The target is the Tir intimin-binding domain-containing protein of Escherichia coli: TTTDPDQAANAAESATKDQLTQEAFKNPENQKVNIDANGNAIPSGELKDDIVEQIAQQAKGAGEVARQQAVESNAQA

The starting antibody Fv, with VH and VL each numbered sequentially: VH: EVKLEESGGGLVQPGRSMKLSCVASGFSFRGPNVNWVRQSPEKGLEWIAQIRNEYMGGETYYSDSVKGRFTISRDDSKSSVYLQMKNLRSEDMGIYYCTWRGQTFDNWGQGTSVTVSS VL: DVVMTQTPLSLPVSLGDQASISCRSSQSVLDDDGDNNLHWYLQKPGQSPKLLIHRATKLFSGVPDRFSGSGSGTDFTLKISRVEAEDLGVYFCSQTLYLPSTFGGGTKLELK

Here is the predicted structure of the unmutated complex.
Amino acid sequence: TTTDPDQAANAAESATKDQLTQEAFKNPENQKVNIDANGNAIPSGELKDDIVEQIAQQAKGAGEVARQQAVESNAQA
Amino acid sequence: EVKLEESGGGLVQPGRSMKLSCVASGFSFRGPNVNWVRQSPEKGLEWIAQIRNEYMGGETYYSDSVKGRFTISRDDSKSSVYLQMKNLRSEDMGIYYCTWRGQTFDNWGQGTSVTVSS
Amino acid sequence: DVVMTQTPLSLPVSLGDQASISCRSSQSVLDDDGDNNLHWYLQKPGQSPKLLIHRATKLFSGVPDRFSGSGSGTDFTLKISRVEAEDLGVYFCSQTLYLPSTFGGGTKLELK
Repeated sequence: TTTDPDQAANAAESATKDQLTQEAFKNPENQKVNIDANGNAIPSGELKDDIVEQIAQQAKGAGEVARQQAVESNAQA
Repeated sequence: EVKLEESGGGLVQPGRSMKLSCVASGFSFRGPNVNWVRQSPEKGLEWIAQIRNEYMGGETYYSDSVKGRFTISRDDSKSSVYLQMKNLRSEDMGIYYCTWRGQTFDNWGQGTSVTVSS
Repeated sequence: DVVMTQTPLSLPVSLGDQASISCRSSQSVLDDDGDNNLHWYLQKPGQSPKLLIHRATKLFSGVPDRFSGSGSGTDFTLKISRVEAEDLGVYFCSQTLYLPSTFGGGTKLELK
């Protein structure tokens, strides 16, 4: 069977982004903070910019690996 | 793209209860805070409640104006968030929006109208 | 609660004009990461608010570059370089650093 390399890349990128985002939320230090009514810092539910960028770059890389694997698999078939 | 749809509003007498629903469709449930924001002519836009995702412990937060009377909850299997409103007052009247916001998205539903009148 | 004060309350314009709207917060919304947690929304009649500018200066996806934001700490400005008919409506600022999140009272951009 053949696999569309662009579809493979998009699927891998999306799945990797979702996985890394969920993993990133497990560590409160990856999040920006809100300040509650008592003046205490609490996790905001938004990831810090550098974490978001790291996730995007890793997800894009995973997509390119999947693209290349689909190209190679189609060529061998 | 995420789409949000509120429902459950309508006419209610003071002191009664009402439950609002918000259903999401689309791809992005990755770690959002889901909020209820209401809009009235007298107070404008007013944040009401927030519920956080399970990775943040599912914590809930309320404005002082509704604390003890309103309860926010979520059912991730149905992609839904709810606002249970008890002991409604005339000052609770307005359009209620659910909102989901992250780094790459900001979505508001169309709103559901709550009228509190005797 | 952090009070968000917008001026003017009403801004009459002609199409093609530059428009400028001010938002002042009662406390600094600048966080330890160096971000201003100040956001701008446009609400058109019969619609829900739509985000225009995120963190004081960052255009949200799909927003025309005639919109720009500036300011830091407590004083912020939204500018529209050339007002178009689709820009008419009520503009709100919002802060999200302090709980509860709070909104300004709105500025109505309307034709003269």

All structures and binding outcomes here are computed predictions, and none has been measured experimentally.

The first candidate, VL asparagine 37 to arginine with VL leucine 99 to isoleucine, rates as a gain in predicted binding. In CDR-L1, Asn37 only grazes target Lys32, whereas the longer Arg37 packs against it and hydrogen-bonds to the target Val33 backbone. In CDR-L3, Ile99 keeps the backbone bond to target Ile35 but leaves Asp36. Arginine's reach may help, as may new VH bonds to the target backbone at Ser44 and Gly45, but neither replacement is tested alone. This design becomes the baseline.

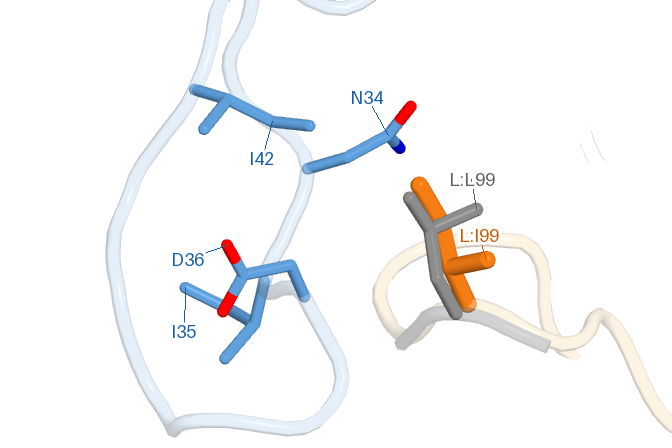
VL leucine 99 to isoleucine, with the old side chain gray, the new one orange, and target Asn34, Ile35, Asp36 and Ile42 blue. Each close-up shows one of several predicted models, with close polar atoms joined by dashes; the discussion ignores those that don't recur across predictions.

The next candidate changes VH arginine 52 to isoleucine and VL arginine 37 to serine. Predicted affinity worsens. In CDR-H2, Arg52 hydrogen-bonds to target Asn34 and the backbone of Pro43 and Ser44, which an isoleucine side chain cannot do. VL Ser37 has no stable target contact, and the binder shifts position. Losing anchors on both chains probably explains the decline, and the baseline stands.

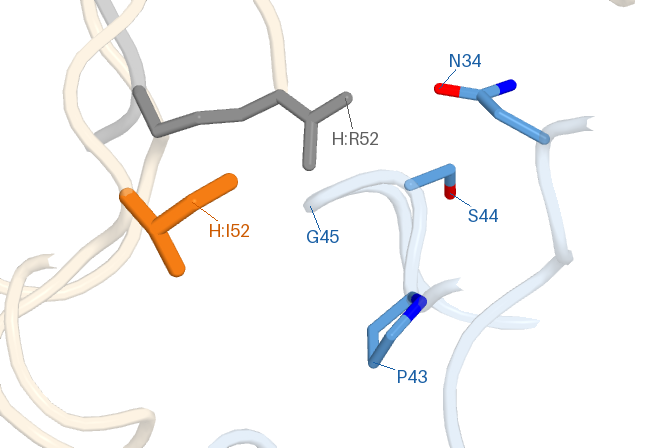
VH arginine 52 to isoleucine, beside target Asn34, Pro43 and Ser44.

Consider VH asparagine 33 to serine with VH methionine 56 to tryptophan, a pair that weakens modelled binding. In CDR-H1, Asn33 bonds to the target Ser44 backbone and rests on Gly45, while the shorter serine only brushes Gly45. VH Trp56 gains a bond to the target Phe25 backbone but gives up methionine's packing on Phe25 and Gly45. Either change could loosen the fit, and neither is kept.

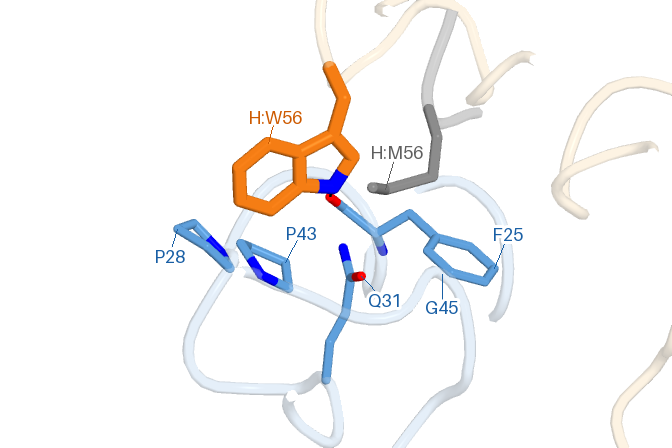
VH methionine 56 to tryptophan, near target Phe25, Gln31 and Gly45.

Combining VH glycine 31 to tyrosine, VH tyrosine 55 to phenylalanine and VL tyrosine 98 to histidine is likely neutral for predicted binding. VH Phe55 lacks the hydroxyl and loses the bond to target Asp18 and the packing on Thr21, but VH Tyr31 picks up both, suggesting compensation. VL His98 still lies against target Ile35. The baseline is unchanged.

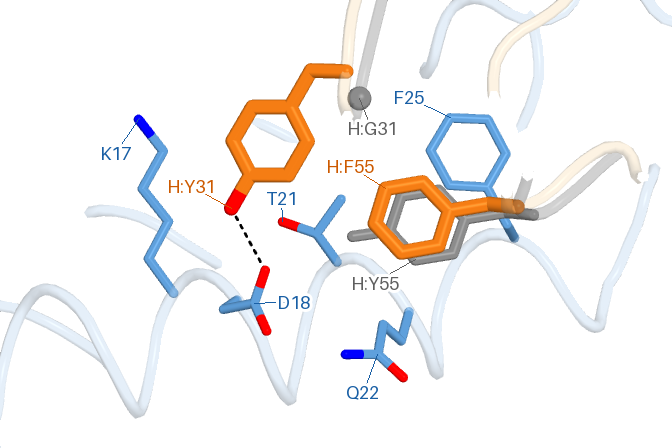
VH tyrosine 55 to phenylalanine and glycine 31 to tyrosine, with target Asp18, Thr21, Gln22 and Phe25.

VH arginine 52 to methionine, VL aspartate 33 to glutamate and VL tyrosine 98 to threonine together count as neutral for computed binding. VH Met52 forfeits arginine's hydrogen bonds, and VL Thr98 scarcely reaches target Ile35. The longer VL Glu33 adds a salt bridge to target Lys48, which may offset those losses. None is carried forward.

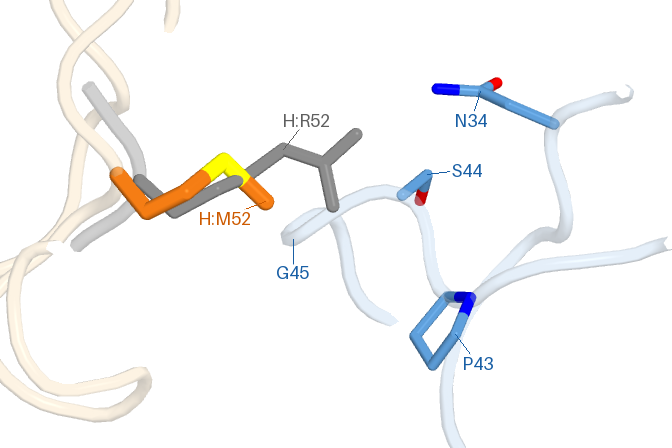
VH arginine 52 to methionine, beside target Pro43, Ser44 and Gly45.

Another candidate takes VH asparagine 33 to tyrosine, VL aspartate 32 to lysine and VL leucine 97 to threonine. Predicted affinity falls sharply. VL Thr97 keeps the backbone bond to target Ile35 but loses leucine's packing there and the bond to Asn34. VH Tyr33 drops the bond to the target Ser44 backbone. New packing by VL Lys32 on target Val33 apparently cannot compensate, and the candidate is discarded.

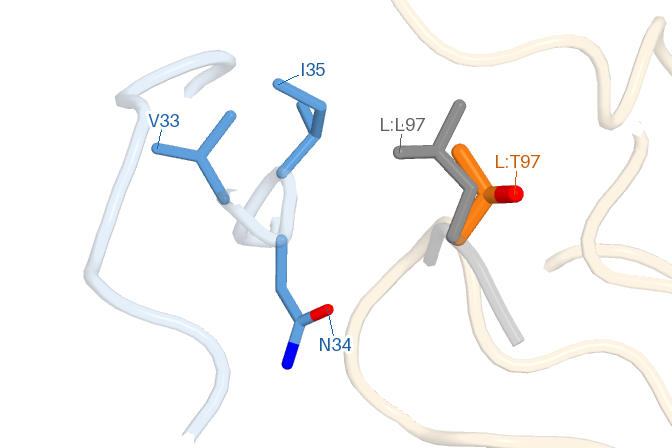
VL leucine 97 to threonine, against target Val33, Asn34 and Ile35.

Take VH methionine 56 to leucine, VL aspartate 33 to glutamine and VL tyrosine 98 to tryptophan, which leave expected binding about the same. VH Leu56 keeps target Gly45 but loses Phe25 and Gln31. VL Gln33 and Trp98 preserve the packing on target Lys48 and Ile35, respectively. Methionine's wider reach seems dispensable, and the baseline holds.

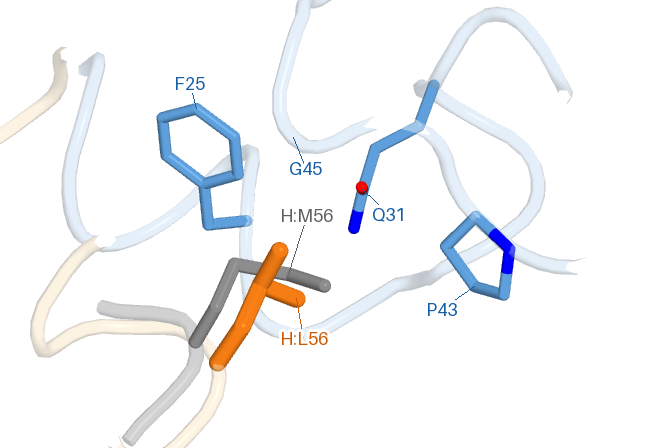
VH methionine 56 to leucine, near target Phe25, Gln31 and Gly45.

VH arginine 52 to asparagine with VH glutamine 103 to histidine is a predicted setback. VH Asn52 has no lasting contact with the target, plausibly because it is too short. In CDR-H3, His103 still meets target Val52 but exchanges glutamine's hydrogen bond to the Leu47 backbone for packing. Both sites lose polar contacts, so the cost cannot be assigned to one. The pair is dropped.

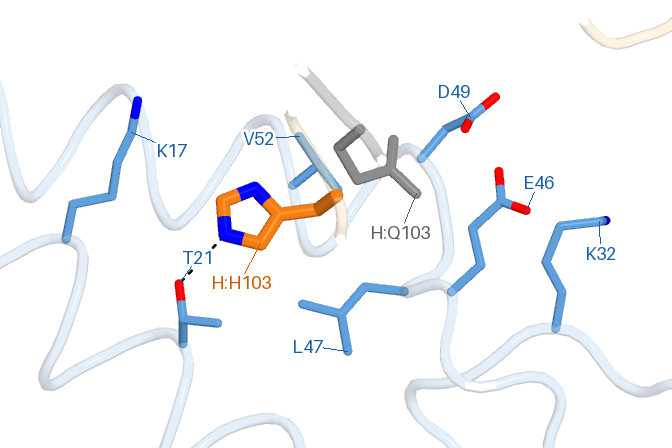
VH glutamine 103 to histidine, with target Glu46, Leu47, Asp49 and Val52.

VH tyrosine 55 to phenylalanine, VL arginine 37 to lysine and VL tyrosine 98 to aspartate amount to a loss in modelled binding. VH Phe55 again loses target Asp18 and Thr21, now without VH Tyr31 to cover them. VL Lys37 keeps the charge but not the bond to the target Val33 backbone. VL Asp98 sets a carboxylate against hydrophobic target Ile35, probably a poor match. The baseline remains.

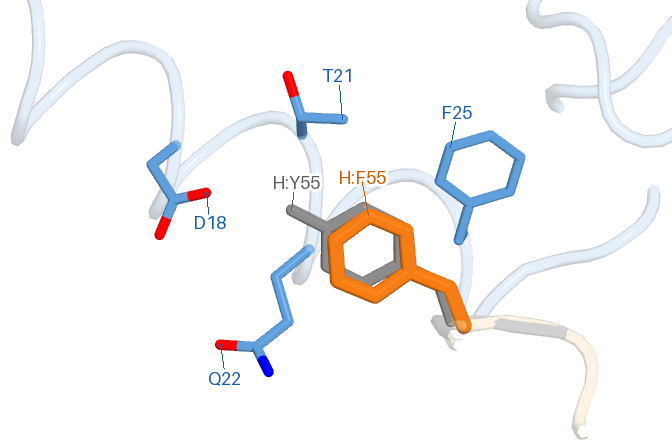
VH tyrosine 55 to phenylalanine, facing target Asp18, Thr21, Gln22 and Phe25.

The following candidate pairs VH arginine 52 to histidine with VL leucine 97 to tyrosine. Predicted affinity is maintained. VH His52 only skims target Pro43 and Ser44. VL Tyr97 retains the backbone bond and packing at target Ile35 and extends to Val33, which may balance the lost arginine bonds. The pair is not adopted.

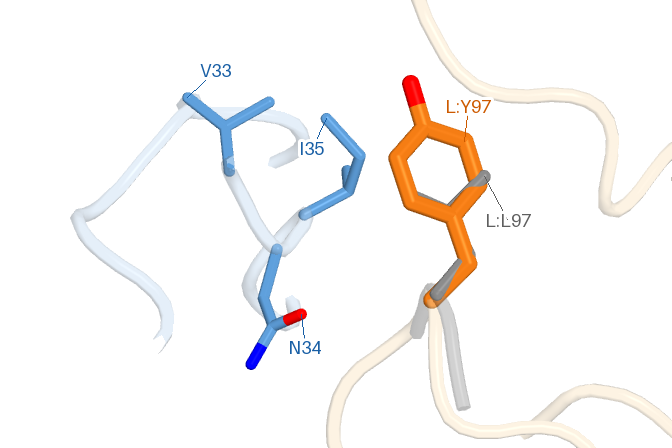
VL leucine 97 to tyrosine, against target Val33, Asn34 and Ile35.

Consider VL leucine 97 to serine with VL tyrosine 98 to leucine, which greatly weakens computed binding. VL Leu98 still packs against target Ile35. VL Ser97, like threonine earlier, keeps the backbone bond to target Ile35 but loses the packing and the Asn34 bond. The parallel suggests that VL position 97 needs nonpolar bulk, although neither candidate isolates it. Both replacements are discarded.

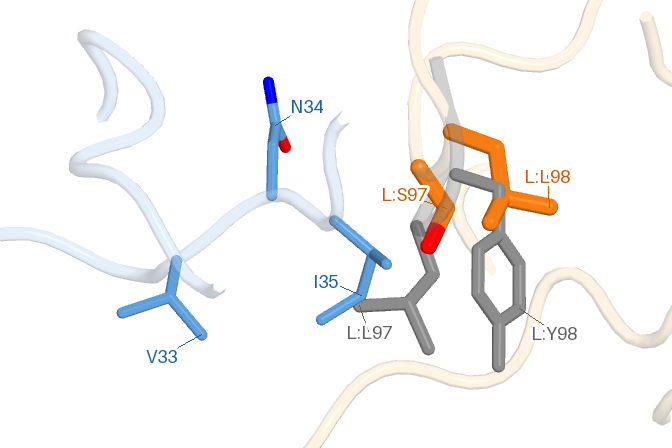
VL leucine 97 to serine and tyrosine 98 to leucine, with target Val33, Asn34 and Ile35.

VH glycine 31 to tyrosine with VH arginine 101 to glycine likely makes little difference to predicted binding. Where glycine has no stable contact, VH Tyr31 bonds to target Asp18 and lies against Thr21. However, VH Arg30 and Tyr55 lose their hold on target Asp18, so the new ring seems to substitute for existing contacts. VH Arg101 only grazes target Glu46, leaving little to lose. The baseline stays.

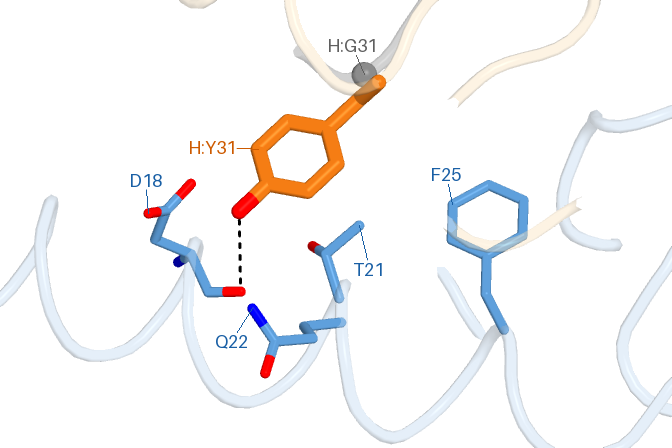
VH glycine 31 to tyrosine, facing target Asp18 and Thr21.

VH methionine 56 to alanine with VL arginine 37 to tyrosine rates as neutral for modelled binding. The small VH Ala56 still meets target Phe25 but no longer reaches Gln31 or Gly45. VL Tyr37 keeps the packing against target Lys32 without the bond to the Val33 backbone. The remaining contacts apparently suffice, though neither replacement is adopted.

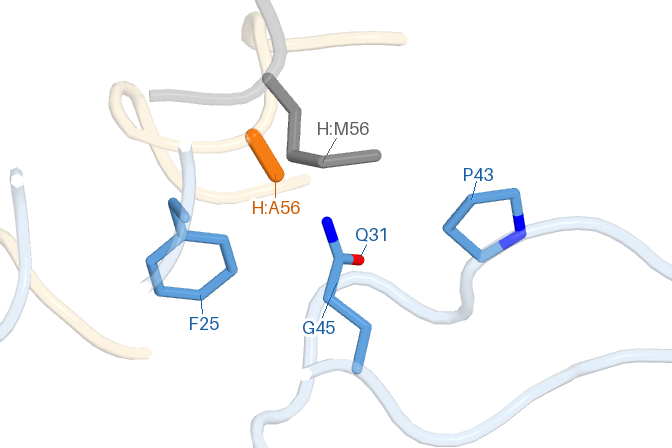
VH methionine 56 to alanine, near target Phe25, Gln31 and Gly45.

The next candidate combines VH asparagine 53 to tyrosine, VH methionine 56 to leucine and VL arginine 37 to histidine. Predicted affinity declines. VH Tyr53 trades a bond to the target Gly45 backbone for packing against Phe25, and nearby VH Tyr55 loses target Asp18 and Thr21. VH Leu56 retains only target Phe25, and VL His37 only target Lys32. Similar losses at those two sites are tolerated in the preceding candidate, which points to VH Tyr53 without proving it responsible. The baseline stands.

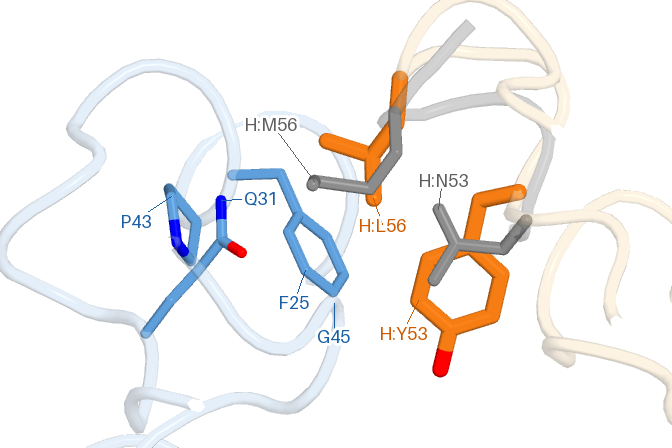
VH methionine 56 to leucine and asparagine 53 to tyrosine, with target Phe25, Gln31, Pro43 and Gly45.

Take VH arginine 101 to aspartate with VL tyrosine 98 to tryptophan, which leaves expected binding much as it is. VH Asp101 makes no sustained target contact, which may be why charge reversal is tolerated. VL Trp98 covers target Ile35 as tyrosine does. Neither is retained.

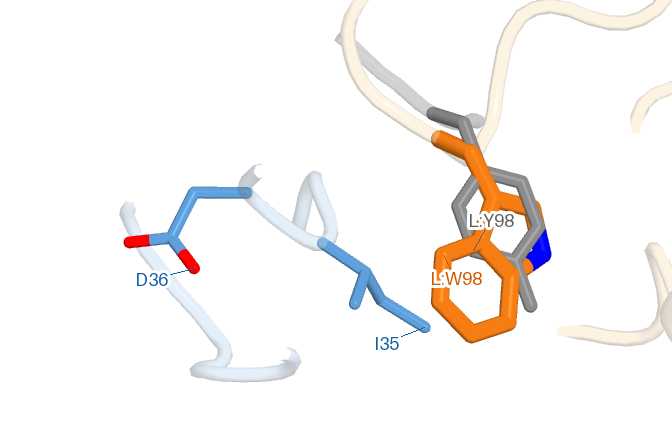
VL tyrosine 98 to tryptophan, beside target Ile35 and Asp36.

Combining VH arginine 52 to histidine, VH methionine 56 to alanine and VL aspartate 32 to asparagine is a predicted improvement. VH His52 lacks arginine's bonds to target Asn34 and Pro43, but this time bonds to the Ser44 backbone and rests against Ser44 and Gly45. VH Ala56 keeps target Phe25, and VL Asn32, like aspartate, only brushes target Val33. VH Asn33 gains a bond to the target Gly45 backbone, and VL Arg37 one to target Asn34. Both VH replacements appear separately in neutral candidates, so alanine may give histidine room to settle, although VL Asn32 could also contribute. All three are kept.

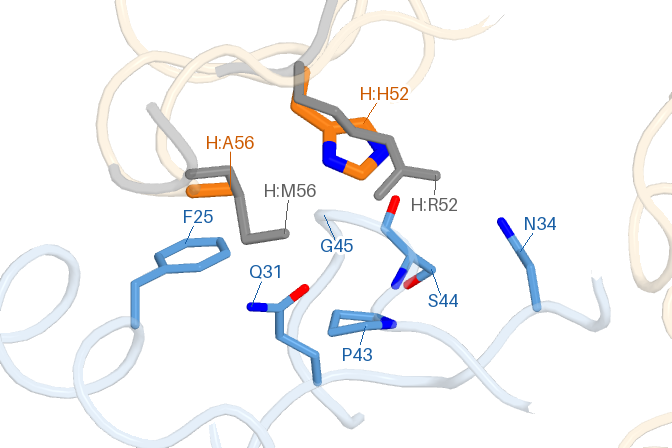
VH arginine 52 to histidine and methionine 56 to alanine, with target Phe25, Asn34, Ser44 and Gly45.

This candidate is the best overall, carrying VH His52 and Ala56 with VL Asn32, Arg37 and Ile99. It is predicted to bind better than the starting design, with moderate confidence in the modelled interface. Its sequence is: VH: EVKLEESGGGLVQPGRSMKLSCVASGFSFRGPNVNWVRQSPEKGLEWIAQIHNEYAGGETYYSDSVKGRFTISRDDSKSSVYLQMKNLRSEDMGIYYCTWRGQTFDNWGQGTSVTVSS VL: DVVMTQTPLSLPVSLGDQASISCRSSQSVLDNDGDNRLHWYLQKPGQSPKLLIHRATKLFSGVPDRFSGSGSGTDFTLKISRVEAEDLGVYFCSQTLYIPSTFGGGTKLELK

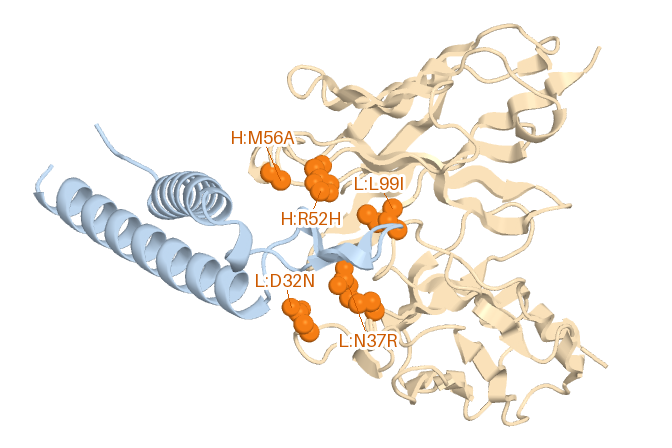
The final complex, with the target pale blue, the binder pale orange and the side chains that differ from the start as orange spheres.

Against this target, the predictions favor backbone pairing of VL positions 97 and 99 with target Ile35, supported by a large side chain such as leucine or tyrosine at VL 97. VL Arg37 adds hydrogen bonds to the same strand, though tyrosine is tolerated. The target backbone at Ser44 and Gly45 suits polar partners that can reach it, here VH Asn33, His52 and Asn53, with a small Ala56 nearby. On the target helix, VH Tyr55 supplies a ring for Phe25 and a hydroxyl for Asp18, while VH Arg30 and VL Arg55 form salt bridges to target Asp18 and Asp49, respectively. VH 101 and VL 98 appear more permissive.

The predictions weigh most heavily against small polar residues at VL 97. They also disfavor candidates that replace VH Asn33 or Asn53, put isoleucine or asparagine at VH 52, or put serine, lysine or histidine at VL 37. Because every candidate combines replacements, each of these preferences remains an inference.